# Mutations in a nanobody designed against HPr

The target was the phosphocarrier protein HPr from Hungatella.

Target sequence: MQMARTRLLEDLHARPAIRFSKICSGFQSEVKIITENGSVLDGKNFIELLGKYAKKGQEIIVISEGKDEREALQAAMAFLKGE

Starting nanobody, numbered sequentially: EVQLQASGGGLVQAGGSLRLSCAASGRTSGAVFMAWFRQAPGKEREFVTAIFWRGGITSYTDSVKGRFTISRDNAKNTVYLEMNSLKPEDTAVYYCATTTFTGIVTSSNPGDYDYWGQGTQVTVSS

All structures and binding effects described here were predicted by computation, not measured.

## Round 1: G55S, I104L and T106L

The G55S/I104L/T106L variant, built from the starting design, was predicted to be a far weaker binder. In the original, Thr106 of CDR3 hydrogen-bonded to and rested against target Gln2, while Gly55 (CDR2) and Ile104 (CDR3) only grazed the target. Leucine cannot form that side-chain hydrogen bond, but the variant could not be placed reliably and no single mutation could be blamed. The starting design remained the template.

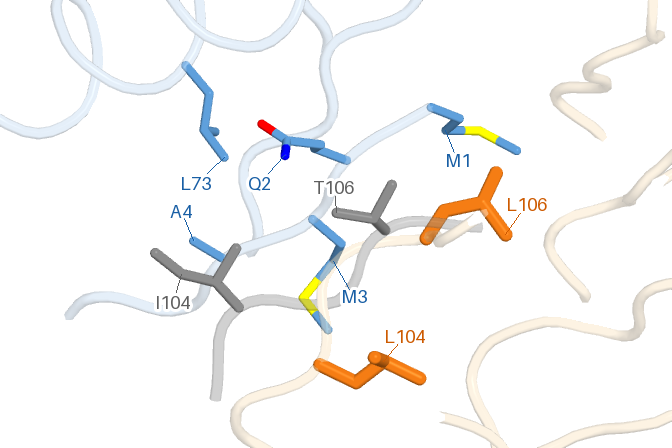
T106L and I104L laid onto the earlier pose near target Gln2, Met3 and Leu73, with old side chains gray, new ones orange and target residues blue. Here and below, any dashes link polar atoms that lie close in one sampled model; a bond that most other predictions lack is treated as absent in the text.

## Round 2: G103W

G103W destabilized the modelled complex and was discarded. Gly103 in CDR3 had only brushed target Met3, whereas Trp103 formed a backbone-to-backbone hydrogen bond with target Arg5. The indole found no steady packing partner, and replacing glycine may have restricted the loop's shape.

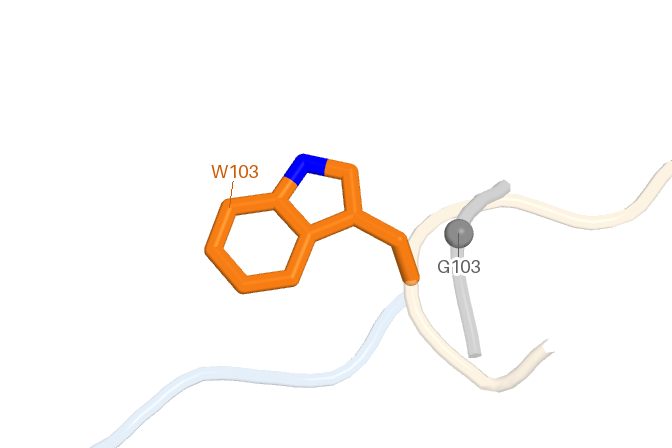
G103W, with no target residue close enough to be drawn.

## Round 3: F101W

The verdict on F101W was reduced predicted binding. The backbone of Phe101 in CDR3 had hydrogen-bonded to target Arg5, but Trp101 made only glancing contact there. The larger ring may have shifted the main chain, and the template kept phenylalanine.

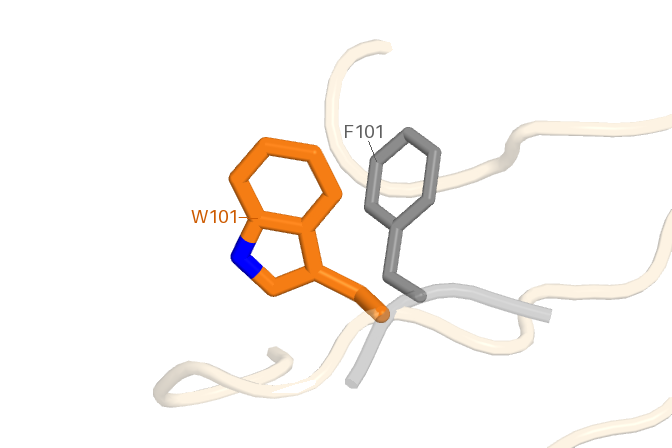
F101W, with no target residue near enough to appear.

## Round 4: F33I, S59G and S107G

Grafting F33I, S59G and S107G onto the template loosened its predicted grip. All three had contacted target Met1. In CDR1, Ile33 kept the phenylalanine's contact with target Met3 but not Met1. In CDR2, Gly59 lost both Met1 and the serine's hydrogen bond to target Glu65. In CDR3, Gly107 retained only the backbone pairing with Met1. Stripping side chains from around the target's N-terminus plausibly explained the loss, although the individual effects were not separated. None was kept.

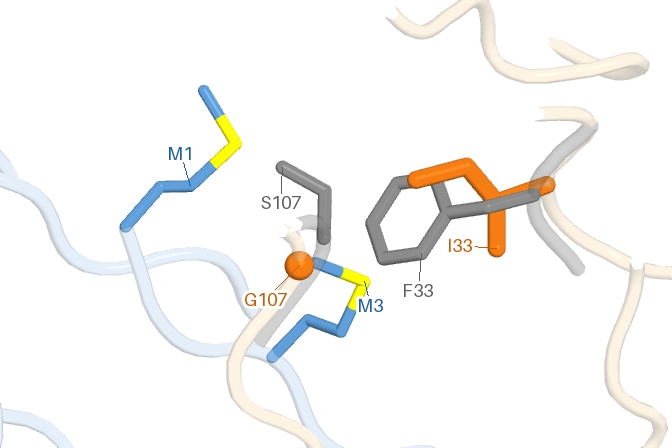
F33I and S107G beside target Met1 and Met3, with the old binder laid onto the new pose.

## Round 5: I57Y, V105Y and T106S

The combination of I57Y, V105Y and T106S was predicted to give a better binder and became the template. Tyr57 in CDR2 preserved the isoleucine's packing against target Met1, Lys32 and Ile63 and added a hydrogen bond to Glu65. A ring tipped with a hydroxyl suits such a nonpolar patch bordered by charge. Tyr105 in CDR3 met target Met3 as valine had, through backbone pairing and packing, while Ser106 gave up the hydrogen bond to Gln2. The tyrosine at 57 was a plausible source of the gain, but was not tested alone.

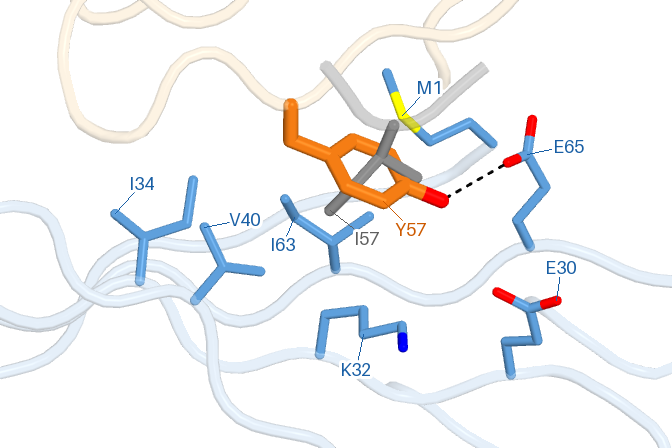
I57Y among target Met1, Lys32, Ile63 and Glu65.

## Round 6: F52Q

With F52Q, predicted binding weakened sharply, and the template was unchanged. Phe52 in CDR2 had lain against target Met1, Met3, Ile34, Ile61 and Ile63, a hydrophobic surface formed mostly by strands. Gln52 kept only Ile34, and binder Arg54 lost its contacts with Ile34 and the Thr35 backbone. A polar amide was probably a poor cover for this surface.

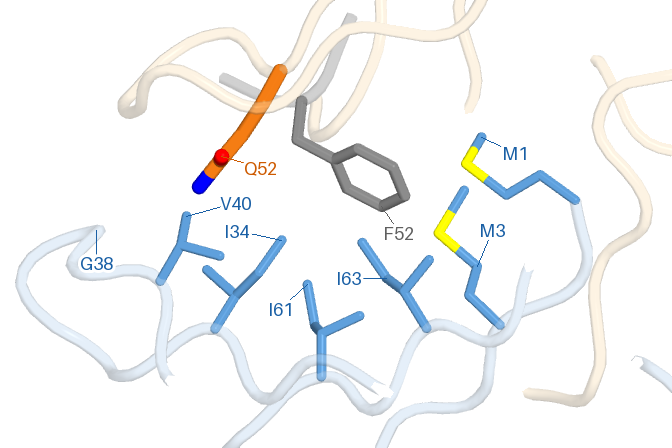
F52Q facing target Met1, Met3, Ile34, Ile61 and Ile63.

## Round 7: Y105V

The Y105V revertant was computed to bind more strongly than the template and replaced it. Val105 made the same kinds of contact with target Met3 as tyrosine, while binder Phe101 regained its backbone hydrogen bond to Arg5 and packed against Met3 and Ala4. A compact, strand-favoring valine may have let CDR3 settle better. The gain in round 5 was therefore attributable to I57Y, T106S or both.

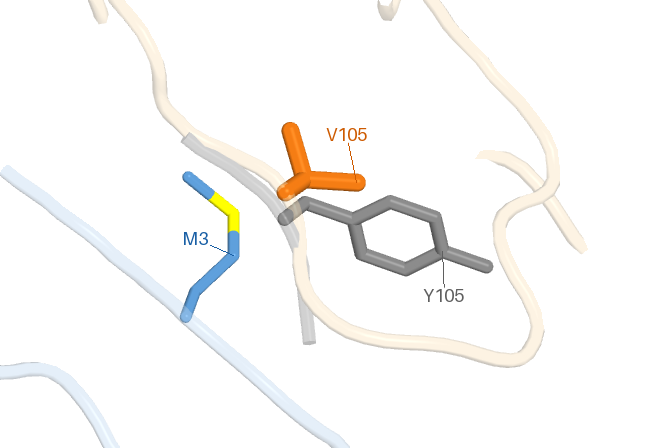
Y105V beside target Met3.

## Round 8: Y57E

Y57E greatly destabilized the predicted complex and was rejected. Glu57 formed a salt bridge with target Lys32, but lost the tyrosine's packing against Met1 and Ile63 and its hydrogen bond to Glu65. The ion pair apparently could not repay those losses, and the carboxylate may also have been repelled by Glu65.

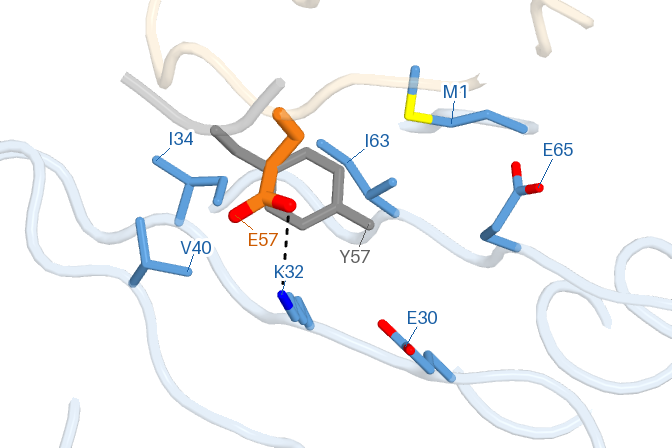
Y57E near target Met1, Lys32, Ile63 and Glu65.

## Round 9: G30Q

The verdict on G30Q was essentially unchanged predicted binding, so Gly30 stayed. Glycine and glutamine at this CDR1 position both only skimmed target Arg5. Binder Val32 gained contact with Arg5, but the longer polar side chain itself found no firm partner.

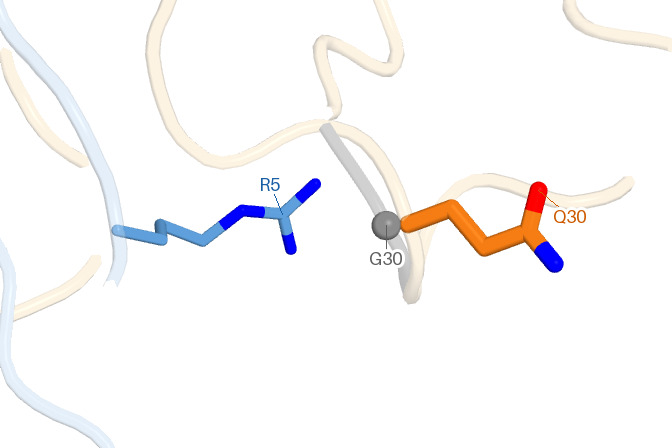
G30Q near target Arg5.

## Round 10: T100I

Introducing T100I left the template's predicted grip about the same, and it was not adopted. Like threonine, Ile100 in CDR3 had only marginal contact with target Arg5, so its added hydrophobicity probably had little surface to act on.

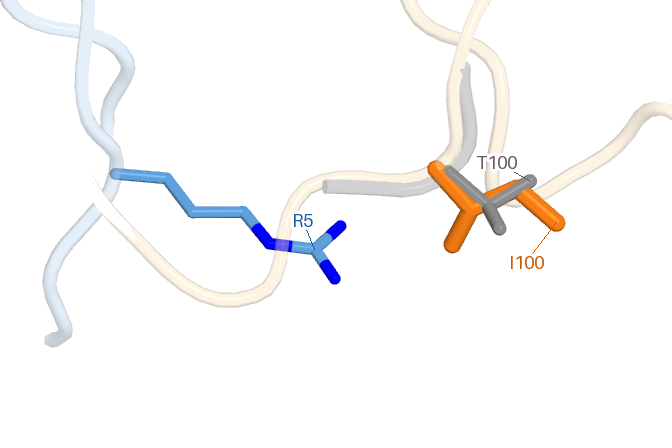
T100I near target Arg5.

## Round 11: P110K

P110K was predicted to improve binding and was carried into the template. Neither proline nor lysine at this CDR3 position contacted the target consistently, and the only contact gained was between binder Val32 and target Arg5. That contact had also appeared with the neutral G30Q, so the contacts did not explain the improvement. An indirect effect on loop shape or charge was possible.

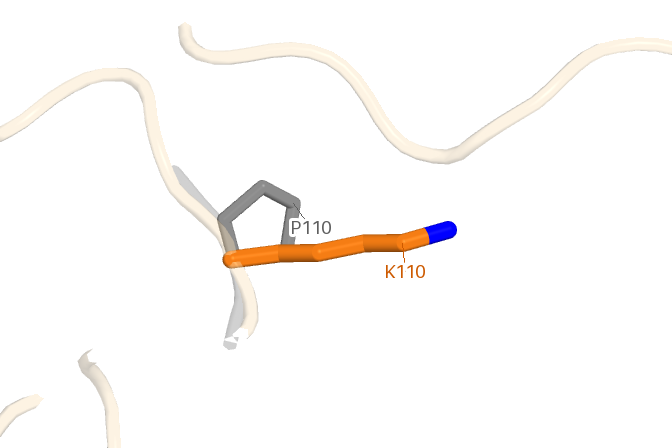
P110K, with no target residue close enough to be shown.

## Round 12: F52I

With F52I, modelled binding weakened, and Phe52 was retained. Ile52 still reached target Met1, Met3, Ile34 and Ile63 but missed Ile61, which binder Val32 also lost. Binder Arg54 no longer hydrogen-bonded to the Thr35 backbone. Hydrophobicity seemed to preserve much of the fit, but the smaller side chain covered less than the ring.

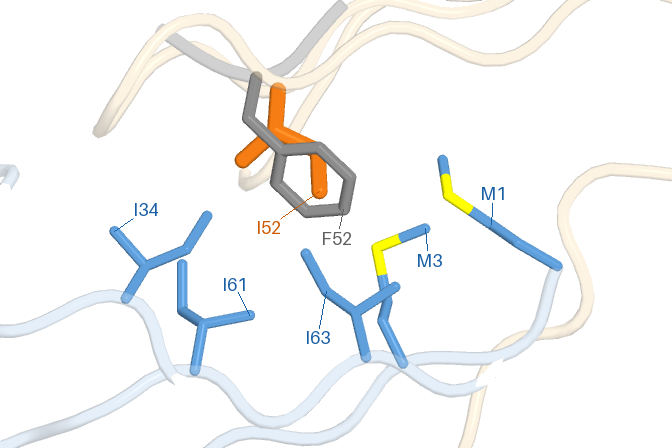
F52I against target Met1, Met3, Ile34, Ile61 and Ile63.

## Round 13: Y57V

The Y57V variant was predicted to be much weaker than the template and was dropped. Val57 kept contact with target Met1 and Ile63 but lost Lys32 and the hydrogen bond to Glu65. Together with Y57E, this suggested that the position benefited from both nonpolar reach and a hydrogen-bond donor.

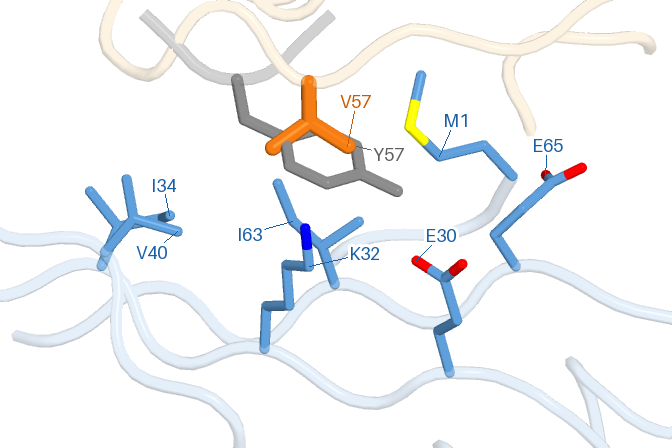
Y57V amid target Met1, Lys32, Ile63 and Glu65.

## Round 14: F52W

F52W strongly destabilized the computed complex, leaving the template as it was. Trp52 held target Met3, Ile34, Ile61 and Ile63 but lost Met1, and nearby binder Arg54 came away from Ile34 and Ile61. The bulkier indole may have displaced its neighbors, implying that size and shape mattered here as well as aromaticity.

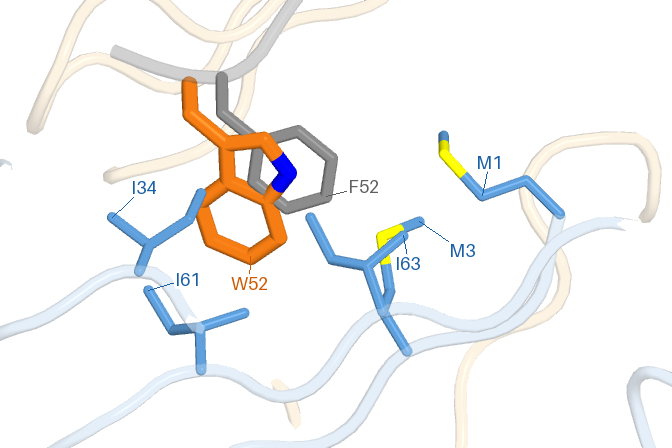
F52W over target Met1, Met3, Ile34, Ile61 and Ile63.

## Round 15: G103Y

The verdict on G103Y was lower predicted affinity, so glycine was kept. Gly103 had lightly contacted target Met3 and Ala4, and tyrosine added only faint contacts with Arg5 and Lys81. Meanwhile, binder Val32 lost Arg5 and binder Arg54 lost Ile61. As with tryptophan, a large ring seemed to constrain the loop without finding a pocket.

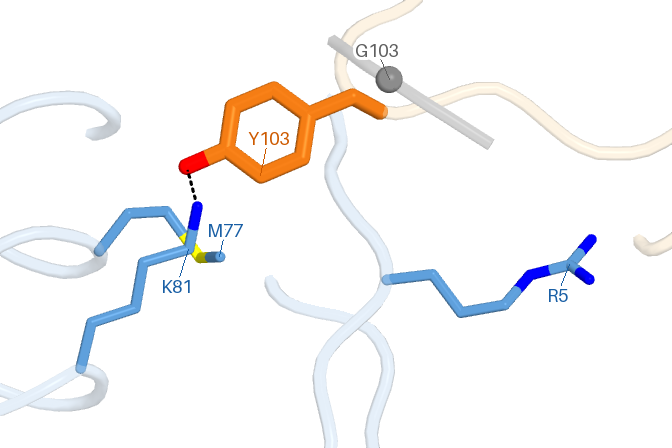
G103Y near target Arg5, Met77 and Lys81.

## Round 16: F52I, Y57V and S106T

Grafting F52I, Y57V and S106T onto the template loosened its predicted hold, and the set was rejected. Ile52 lost target Met1 and Ile61. Val57 lay against Ile34, Val40 and Ile63, giving up Met1, Lys32 and Glu65. Thr106 restored the hydrogen bond to Gln2, which apparently did not offset the loss of both rings. The decline was smaller than with Y57V alone, so the effects may not have been additive.

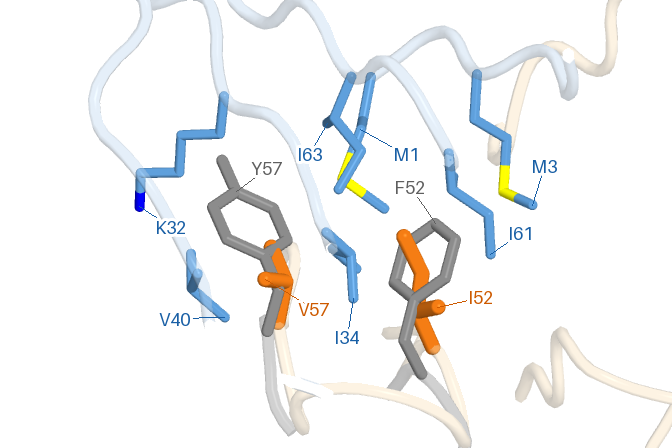
F52I and Y57V near target Met1, Met3, Lys32, Ile34, Val40, Ile61 and Ile63.

## Final design and target preferences

The best design came from round 11 and carried I57Y, T106S and P110K. It was predicted to bind far better than the starting nanobody, with a confidently modelled interface.

Final sequence: EVQLQASGGGLVQAGGSLRLSCAASGRTSGAVFMAWFRQAPGKEREFVTAIFWRGGYTSYTDSVKGRFTISRDNAKNTVYLEMNSLKPEDTAVYYCATTTFTGIVSSSNKGDYDYWGQGTQVTVSS

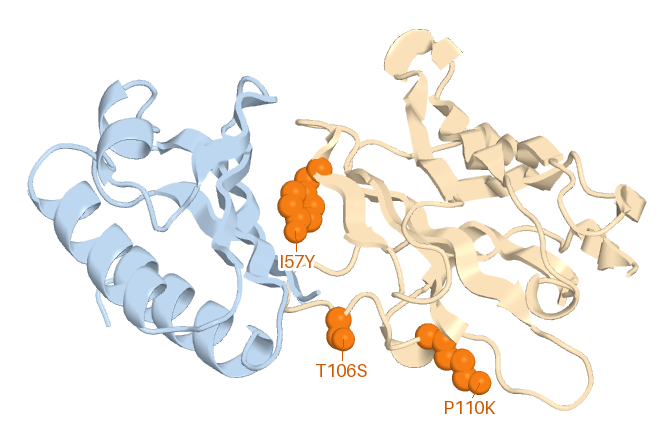
The final complex, with the target pale blue, the binder pale orange and side chains that differ from the start as orange spheres.

The predictions favored a binder that covered the target's hydrophobic strand surface with well-fitted aromatic rings in CDR2. Position 52 preferred phenylalanine, spanning target Met1, Met3, Ile34, Ile61 and Ile63, over smaller, larger or polar replacements. Position 57 preferred tyrosine, which combined packing with a hydrogen bond to target Glu65. Binder Val32, Phe33, Arg54 and Ser59 supplied surrounding contacts, although none was varied alone.

In CDR3, the models favored main-chain hydrogen bonds along the target's N-terminal segment, from Ser107 to Met1, Val105 to Met3 and Phe101 to Arg5. Valine was preferred to tyrosine at 105, and lysine to proline at 110 for reasons that remained unclear. Losing the hydrogen bond from position 106 to target Gln2 was tolerated alongside I57Y, and the mutations tried at 30 and 100 made little difference. The predictions argued against tryptophan at 52 or 101, large rings in place of Gly103, trimming the side chains around target Met1, and trading Tyr57 for a short side chain or a salt bridge.